# Substitutions in a minibinder against a PTS sugar transporter subunit IIB

A surface that mixes exposed hydrocarbon with positive charge poses a double problem: a binder must cover the nonpolar groups without stranding charged ones away from water. Such a site occurs on PTS sugar transporter subunit IIB from Coriobacteriales, the target of this 92-residue minibinder.

Target sequence: MIRLVRLDYRLVHGQILAAWVNHLSAQRIILVDDTAANDQMKSAALKLAKPTGIRLNIFTVAKTIEKMPKILSLNENIMMVFGTTSALVDVCKKTSAFNEIQYGATFNKKGSMQIDESVFLDEQEQNDTRELLSLGVTIYSQQTPARKKVPITKI

Starting binder: SQQEYYERYIDRTKKYMVVLNRKALKTEKDADKFLKIFKERMIIMFRDAASDPLSDADKSQEDLDWVEKKLAEKIPEFKKYVLEFIKEHGNQ

Predicted starting complex, target first:
């Protein structure tokens, strides 16, 4: 069962990831990021750094779409982490596996609109967010489990 | 081939782990300790992948045995690499 779909450009960020893993009792983390999936050194480092007893997969968008039926068939608590808003759009257009997305953190690029403490959206990310909302996806901002959910209903 | 992929993966991972552990790599004894840990972790990674239903690879006990044997064969070459790395950083 997919228990969380999170946007976090850092993919894996130490204490924050551990807090969500513990909160969800996650057994598997699936990272969805074309750049990380195609970088064997970064992939190896992420796999070596994972918490003991947690499985880690690092997939491209295309691989995520291909594997989605198998992901949904697993009797596991699954956390998914996407590196970009465009990856979220691409997966949501091709699958109906999830309808709720947590915005955890985005990089503050020049000219970005700040949505929340750790969430900054440039023009393309704003367009992607509008597209996700138009697909009927619920979006909220939350950096850590201790923080309150902040709905993102309009950009 | 799949064996060529495993060899590239192992070599690239070795290079990356040397950089990540550069502050702990000062002596030949450090190199030996690093390589023991590296070998153990690579074997665990391949075994974890072999049992993962989301893995693309149809991994067998023969594949795992090949990886373990290849790692053992490569240790002298990898040690030479690590000692050369230490020598390049020993004047820092």
């Amino acid at each position: 069962m997919i228990r969380l779909v999170r946007l976090d450009y850092r993919l894996v960020h130490g204490q924050i990831l551990a807090a969500w893993v513990n909160h969800l009792s996650a057994q598997r983390i699936i990272l969805v990021d074309d750049t990380a999936a195609n970088d064997q050194m970064k992939s190896a480092a992420l796999k070596l750094a994972k918490p003991t007893g947690i499985r880690l997969n690092i997939f491209t968008v295309a691989k995520t779409i291909e594997k989605m039926p198998k992901i949904l068939s697993l009797n596991e608590n699954i956390m998914m982490v996407f590196g970009t808003t465009s990856a979220l759009v691409d997966v949501c257009k091709k699958t109906s596996a999830f309808n709720e997305i947590q915005y955890g953190a985005t990089f503050n690029k020049k000219g970005s609109m700040q949505i929340d403490e750790s969430v900054f959206l440039d023009e393309q990310e704003q367009n992607d967010t509008r597209e996700l909302l138009s697909l009927g996806v619920t979006i909220y901002s939350q950096q850590t489990p201790a923080r309150k959910k902040v709905p993102i209903t309009k950009i | 081939s799949q064996q060529e992929y495993y060899e590239r993966y192992i070599d690239r991972t070795k290079k990356y782990m040397v950089v990540l552990n550069r502050k702990a790599l000062k002596t030949e004894k450090d190199a030996d300790k690093f390589l023991k840990i590296f070998k153990e972790r690579m074997i665990i990674m391949f075994r974890d992948a072999a049992s993962d239903p989301l893995s693309d690879a149809d991994k067998s006990q023969e594949d795992l045995d090949w990886v373990e044997k290849k790692l053992a064969e490569k240790i002298p070459e990898f040690k030479k690499y690590v000692l050369e790395f230490i020598k390049e950083h020993g004047n820092q």

All structures and binding changes here come from a computer model's assessment of predicted interfaces, not from measurement. Each mutant is compared with the parent sequence, meaning the best design so far, and every substitution is in the binder.

## p.Met45Lys

Met45, in helix 2, packs against the target's Lys47 and Leu48. Replacing it with lysine is predicted to be deleterious, and the parent sequence stands. The mutant has no reliably modelled binding position. Lysine probably fits poorly because it brings positive charge to a nonpolar contact beside a target lysine.

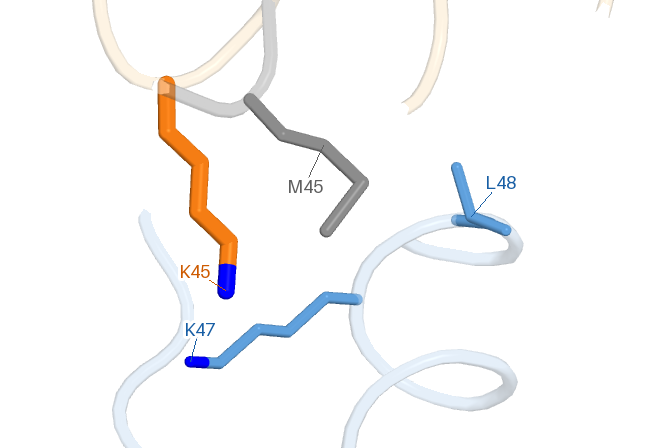
p.Met45Lys, overlaid on the parent complex near Lys47 and Leu48, with the old side chain gray, the new one orange and target residues blue. These views use one predicted model apiece and draw its polar contacts as dashes; the text counts only contacts that most of the models share.

## p.Leu20Phe

Leu20, in helix 1, only grazes the target's Ala45. Phenylalanine here is predicted to be neutral and is not adopted. The ring finds no consistent partner, suggesting that this position is peripheral.

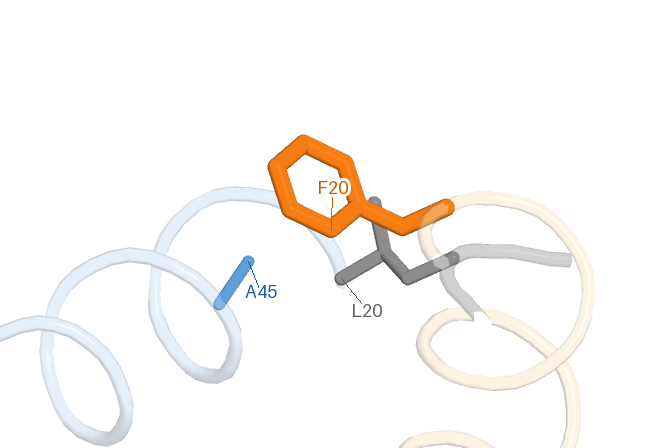
p.Leu20Phe beside the target's Ala45.

## p.Ser51Gln and p.Leu54Tyr

Ser51, in helix 2, hydrogen-bonds to the target's Arg55. Leu54, in the following loop, sits in a pocket formed by the target's Arg28, Asn57, Phe59, Lys70, Ile71 and Leu74. Together the substitutions are predicted to diminish binding greatly, and both are dropped. No dependable arrangement of the complex emerges. Glutamine may be too long, or tyrosine's hydroxyl awkward to bury, but their effects cannot be separated.

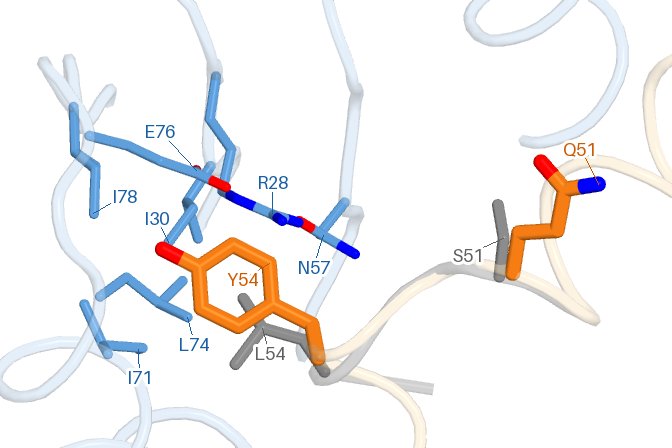
p.Ser51Gln and p.Leu54Tyr, overlaid on the parent complex, with target residues including Arg28, Asn57, Ile71 and Leu74.

## p.Tyr9Leu and p.Asp48Glu

Tyr9, in helix 1, rests on the target's Ala44, while Asp48, in helix 2, just brushes its Lys50 and Arg55. The pair is predicted to be beneficial and enters the parent sequence.

Leu9 makes only light contact, but Glu48 forms a salt bridge with Lys50 and a backbone hydrogen bond to Arg55. Elsewhere, binder Phe38 gains packing on target Leu48, and binder Arg12 loses its hydrogen bond to target Gln40. Glutamate's extra methylene plausibly brings its charge within reach of the lysine, although neither substitution is tested alone.

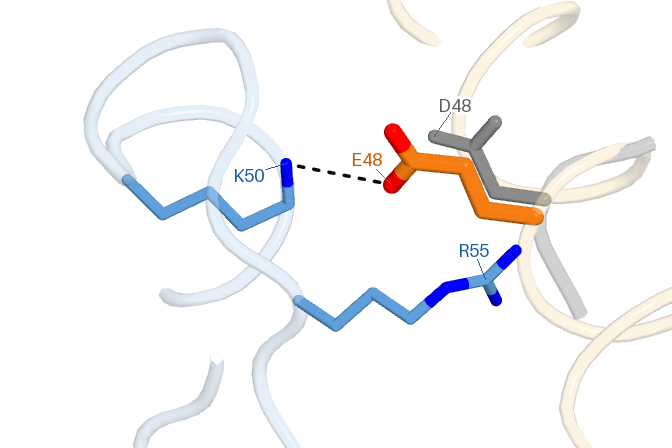
p.Asp48Glu with the target's Lys50 and Arg55.

## p.Ala49Glu

Ala49, in helix 2, has no persistent contact with the target. Glutamate is predicted to boost binding and is carried forward. It too lacks a steady partner in this mutant, though binder Arg12 regains its bond to target Gln40. The contacts offer no clear explanation; longer-range attraction to the basic surface is one possibility.

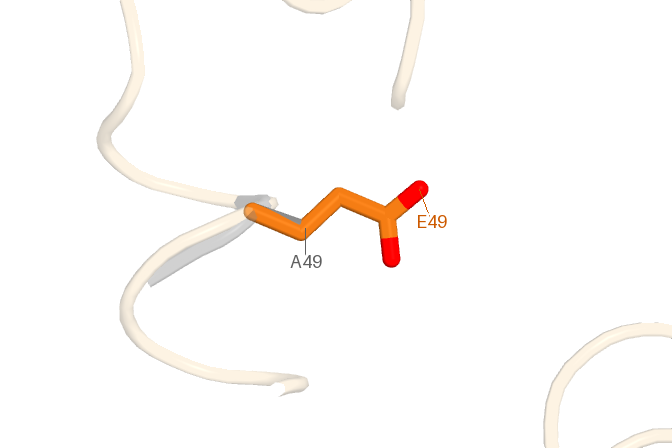
p.Ala49Glu, with no target residue near enough to draw.

## p.Thr13Ile and p.Leu54Phe

Thr13, in helix 1, lightly touches the target's Ala44 and Leu48, and Leu54 occupies the pocket. This double mutant is predicted to be beneficial and becomes the parent sequence.

Ile13 packs on the target's Met41 and Ala44, while Phe54 lies against its Arg28, Phe59, Lys67, Lys70, Ile71 and Leu74. Binder Asp56 loses salt bridges to target Lys63 and Lys67. Better nonpolar coverage seems to outweigh that loss, though this mutant cannot apportion the credit.

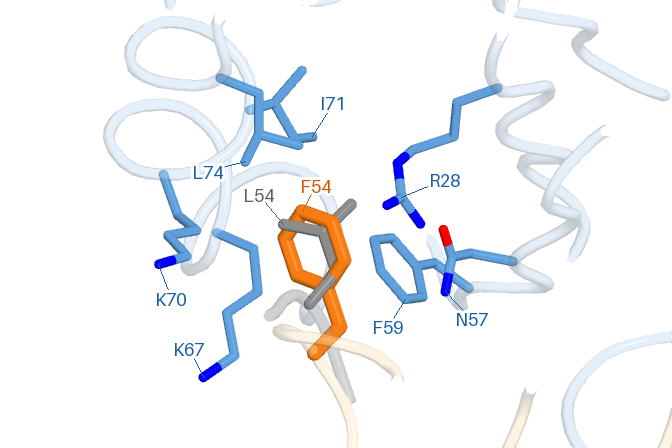
p.Leu54Phe among target residues including Arg28, Phe59, Ile71 and Leu74.

## p.Met17Thr

From helix 1, Met17 reaches the target's Ala45 and Leu48. Threonine is predicted to diminish binding, so methionine stays. The new side chain scarcely meets Leu48 and is probably too short and polar to cover this patch.

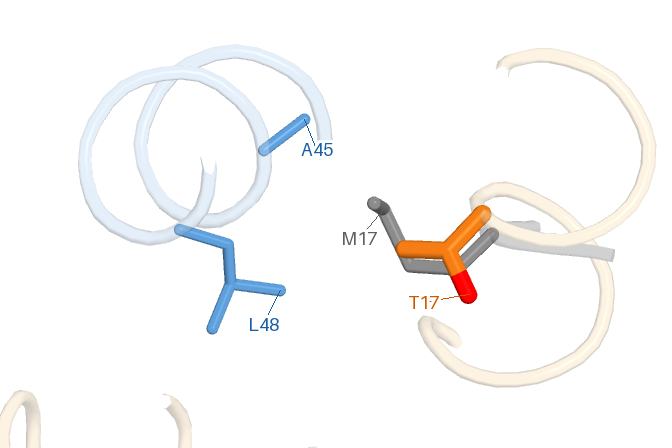
p.Met17Thr facing the target's Ala45 and Leu48.

## p.Leu9Lys and p.Ile10Phe

In helix 1, Leu9 now packs against the target's Gln40, whereas Ile10 has no regular partner. The combination is predicted to be deleterious and is discarded. Neither new residue holds a contact. Lost packing at position 9 is a plausible cause, but an effect of Phe10 cannot be excluded.

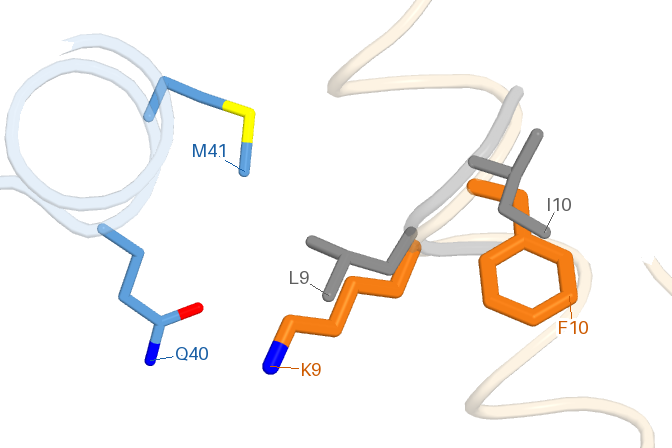
p.Leu9Lys and p.Ile10Phe near the target's Gln40 and Met41.

## p.Phe54Glu

Phe54 lies in the pocket, between the target's hydrophobic and basic side chains. Glutamate is predicted to be strongly deleterious, leaving the parent sequence unchanged. Glu54 forms salt bridges with the target's Lys67 and Lys70, but loses its Phe59 and Ile71, and the binder shifts. Ion pairs at the rim apparently cannot repay the loss of hydrophobic burial.

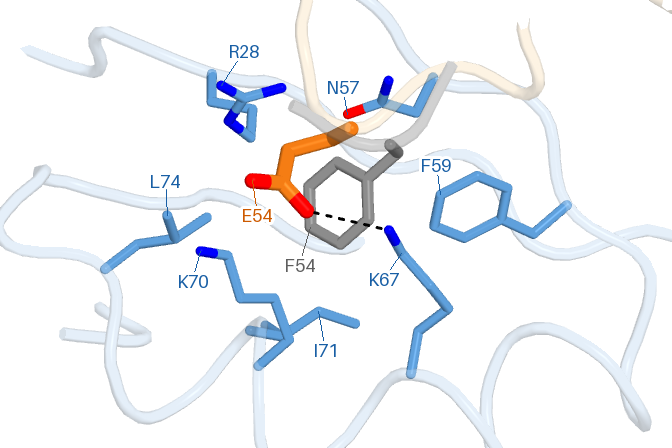
p.Phe54Glu with target residues including Phe59, Lys67, Lys70 and Ile71.

## p.Pro53Gln

Pro53, in the loop, leans on the target's Arg28. A large drop in binding is predicted for glutamine, which is rejected. Gln53 touches the target's Lys70 instead, and binder Met17 and Glu48 each lose a packing contact. Proline restricts backbone rotation, so it may hold the loop in a shape that presents Phe54.

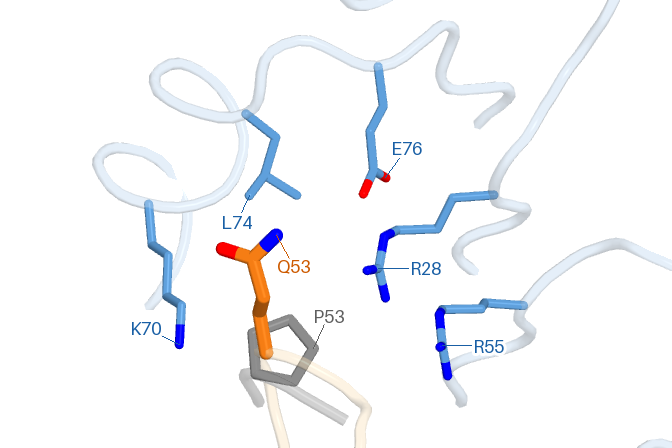
p.Pro53Gln with target residues including Arg28, Arg55 and Lys70.

## p.Glu48Lys

Glu48 pairs with the target's Lys50, and both packs against and hydrogen-bonds to its Arg55. Reversing the charge is predicted to diminish binding sharply, so glutamate remains. The model cannot place this mutant with confidence, consistent with repulsion by two basic neighbors.

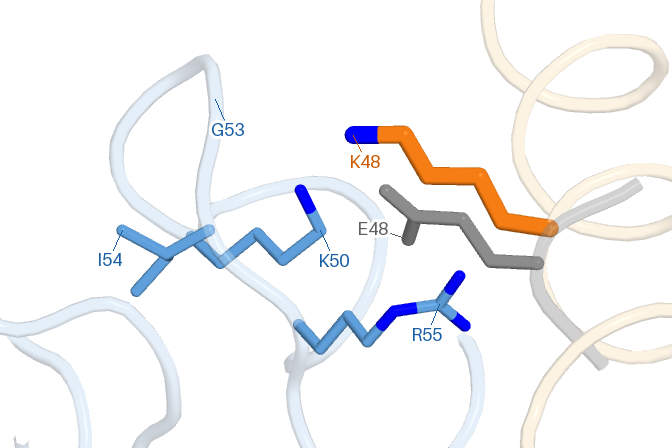
p.Glu48Lys, overlaid on the parent complex, with the target's Lys50, Gly53, Ile54 and Arg55.

## p.Arg12Phe and p.Arg41Glu

Arg12, in helix 1, hydrogen-bonds to the target's Gln40 and packs on its Met41. Arg41, in helix 2, lies against the target's Leu48 and bonds to the backbone there and at Lys50. Changing both is predicted to be highly deleterious, and neither substitution is kept.

The binder docks differently, with Phe12 on target Leu48 and Glu41 unengaged. Neither new side chain can donate hydrogen bonds as arginine does, which may explain the rearrangement, though either substitution could be responsible.

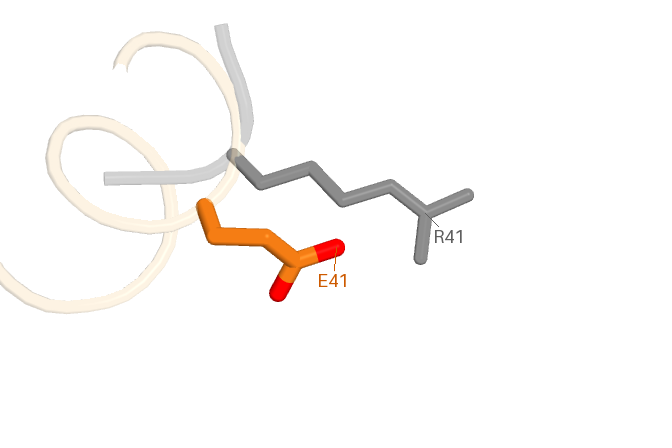
p.Arg41Glu, with the parent binder overlaid on the mutant's position and no target residue near enough to draw.

## p.Ser51Thr

Ser51 hydrogen-bonds to the target's Arg55. Threonine is predicted to boost binding and joins the parent sequence. The same bond persists, so the contacts do not explain the gain. The added methyl group might help orient the hydroxyl.

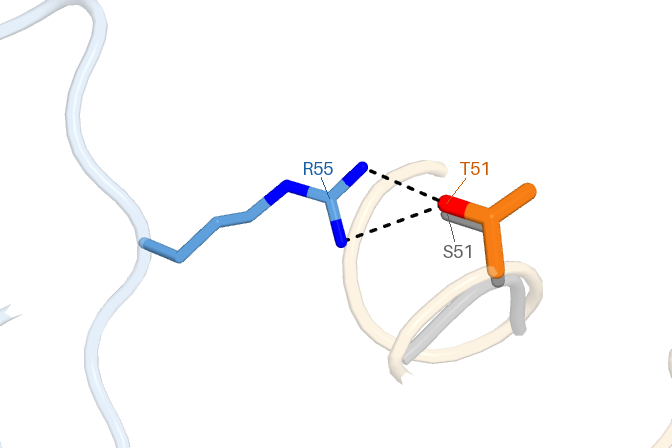
p.Ser51Thr beside the target's Arg55.

## p.Phe54Leu

The ring of Phe54 contacts the target's Phe59, Ile71, Leu74 and their basic neighbors. Restoring leucine is predicted to be markedly deleterious, and phenylalanine is retained.

Leu54 recovers much of its original pocket contact, and binder Asp56 again pairs with target Lys63. However, binder Pro53 and Glu48 lose their packing on target Arg28 and Arg55, respectively. This single substitution isolates the value of phenylalanine, which probably fills the pocket better and seats the surrounding residues more favorably.

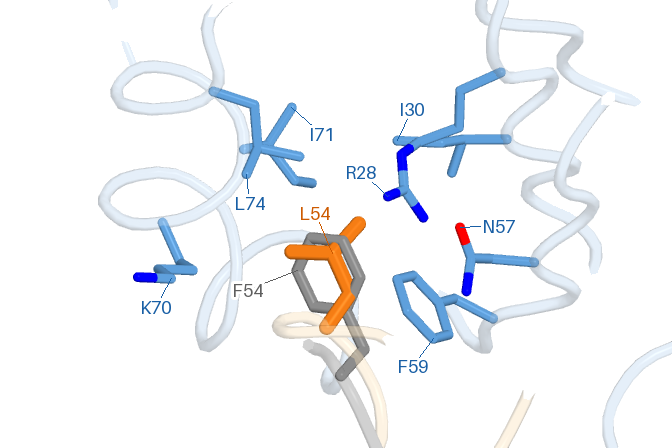
p.Phe54Leu among target residues including Arg28, Phe59, Ile71 and Leu74.

## p.Lys69Glu

Lys69, in helix 3, makes no lasting contact with the target. Glutamate is predicted to diminish binding severely and is not carried forward. Glu69 has no partner either, yet the binder shifts, and its Tyr5, Leu9 and Arg12 lose contacts with target Gln40. Direct contacts at position 69 cannot explain this; the binder's own helix packing may be disturbed.

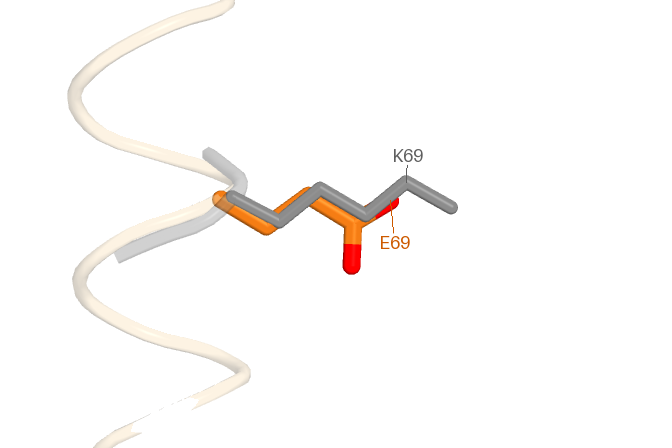
p.Lys69Glu, with the parent binder overlaid on the mutant's position and no target residue near enough to draw.

## The final design

The best design carries p.Tyr9Leu, p.Thr13Ile, p.Asp48Glu, p.Ala49Glu, p.Ser51Thr and p.Leu54Phe. It is predicted to bind far better than the starting binder, through a confidently modelled interface.

Final binder: SQQEYYERLIDRIKKYMVVLNRKALKTEKDADKFLKIFKERMIIMFREEATDPFSDADKSQEDLDWVEKKLAEKIPEFKKYVLEFIKEHGNQ

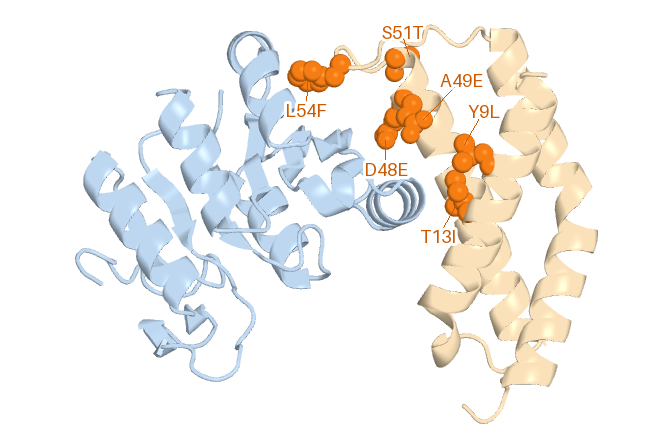
The final complex, with the target pale blue, the binder pale orange and side chains that differ from the start as orange spheres.

## What this target wants from a binder

The predictions favor nonpolar coverage of two regions. On the target helix bearing Met41, Ala44, Ala45 and Leu48, this comes from binder Ile13, Tyr16, Met17, Phe38, Met42 and Met45, flanked by hydrogen bonds from Arg12 and Arg41. In the pocket around target Phe59, Ile71 and Leu74, the preferred binder residue is phenylalanine at 54, preceded by proline.

Between these regions, the predictions favor acids and a small hydroxyl side chain. In the final model, binder Glu48 pairs with target Lys50, Glu49 with Lys47, and Asp52 with Arg28 and Arg55, while binder Thr51 hydrogen-bonds to Arg55.

They disfavor lysine at binder positions 45 and 48, a short polar residue at 17, glutamine at 53, and leucine or glutamate in place of Phe54. Even away from the interface, as at position 69, reversing a charge can carry a large predicted cost.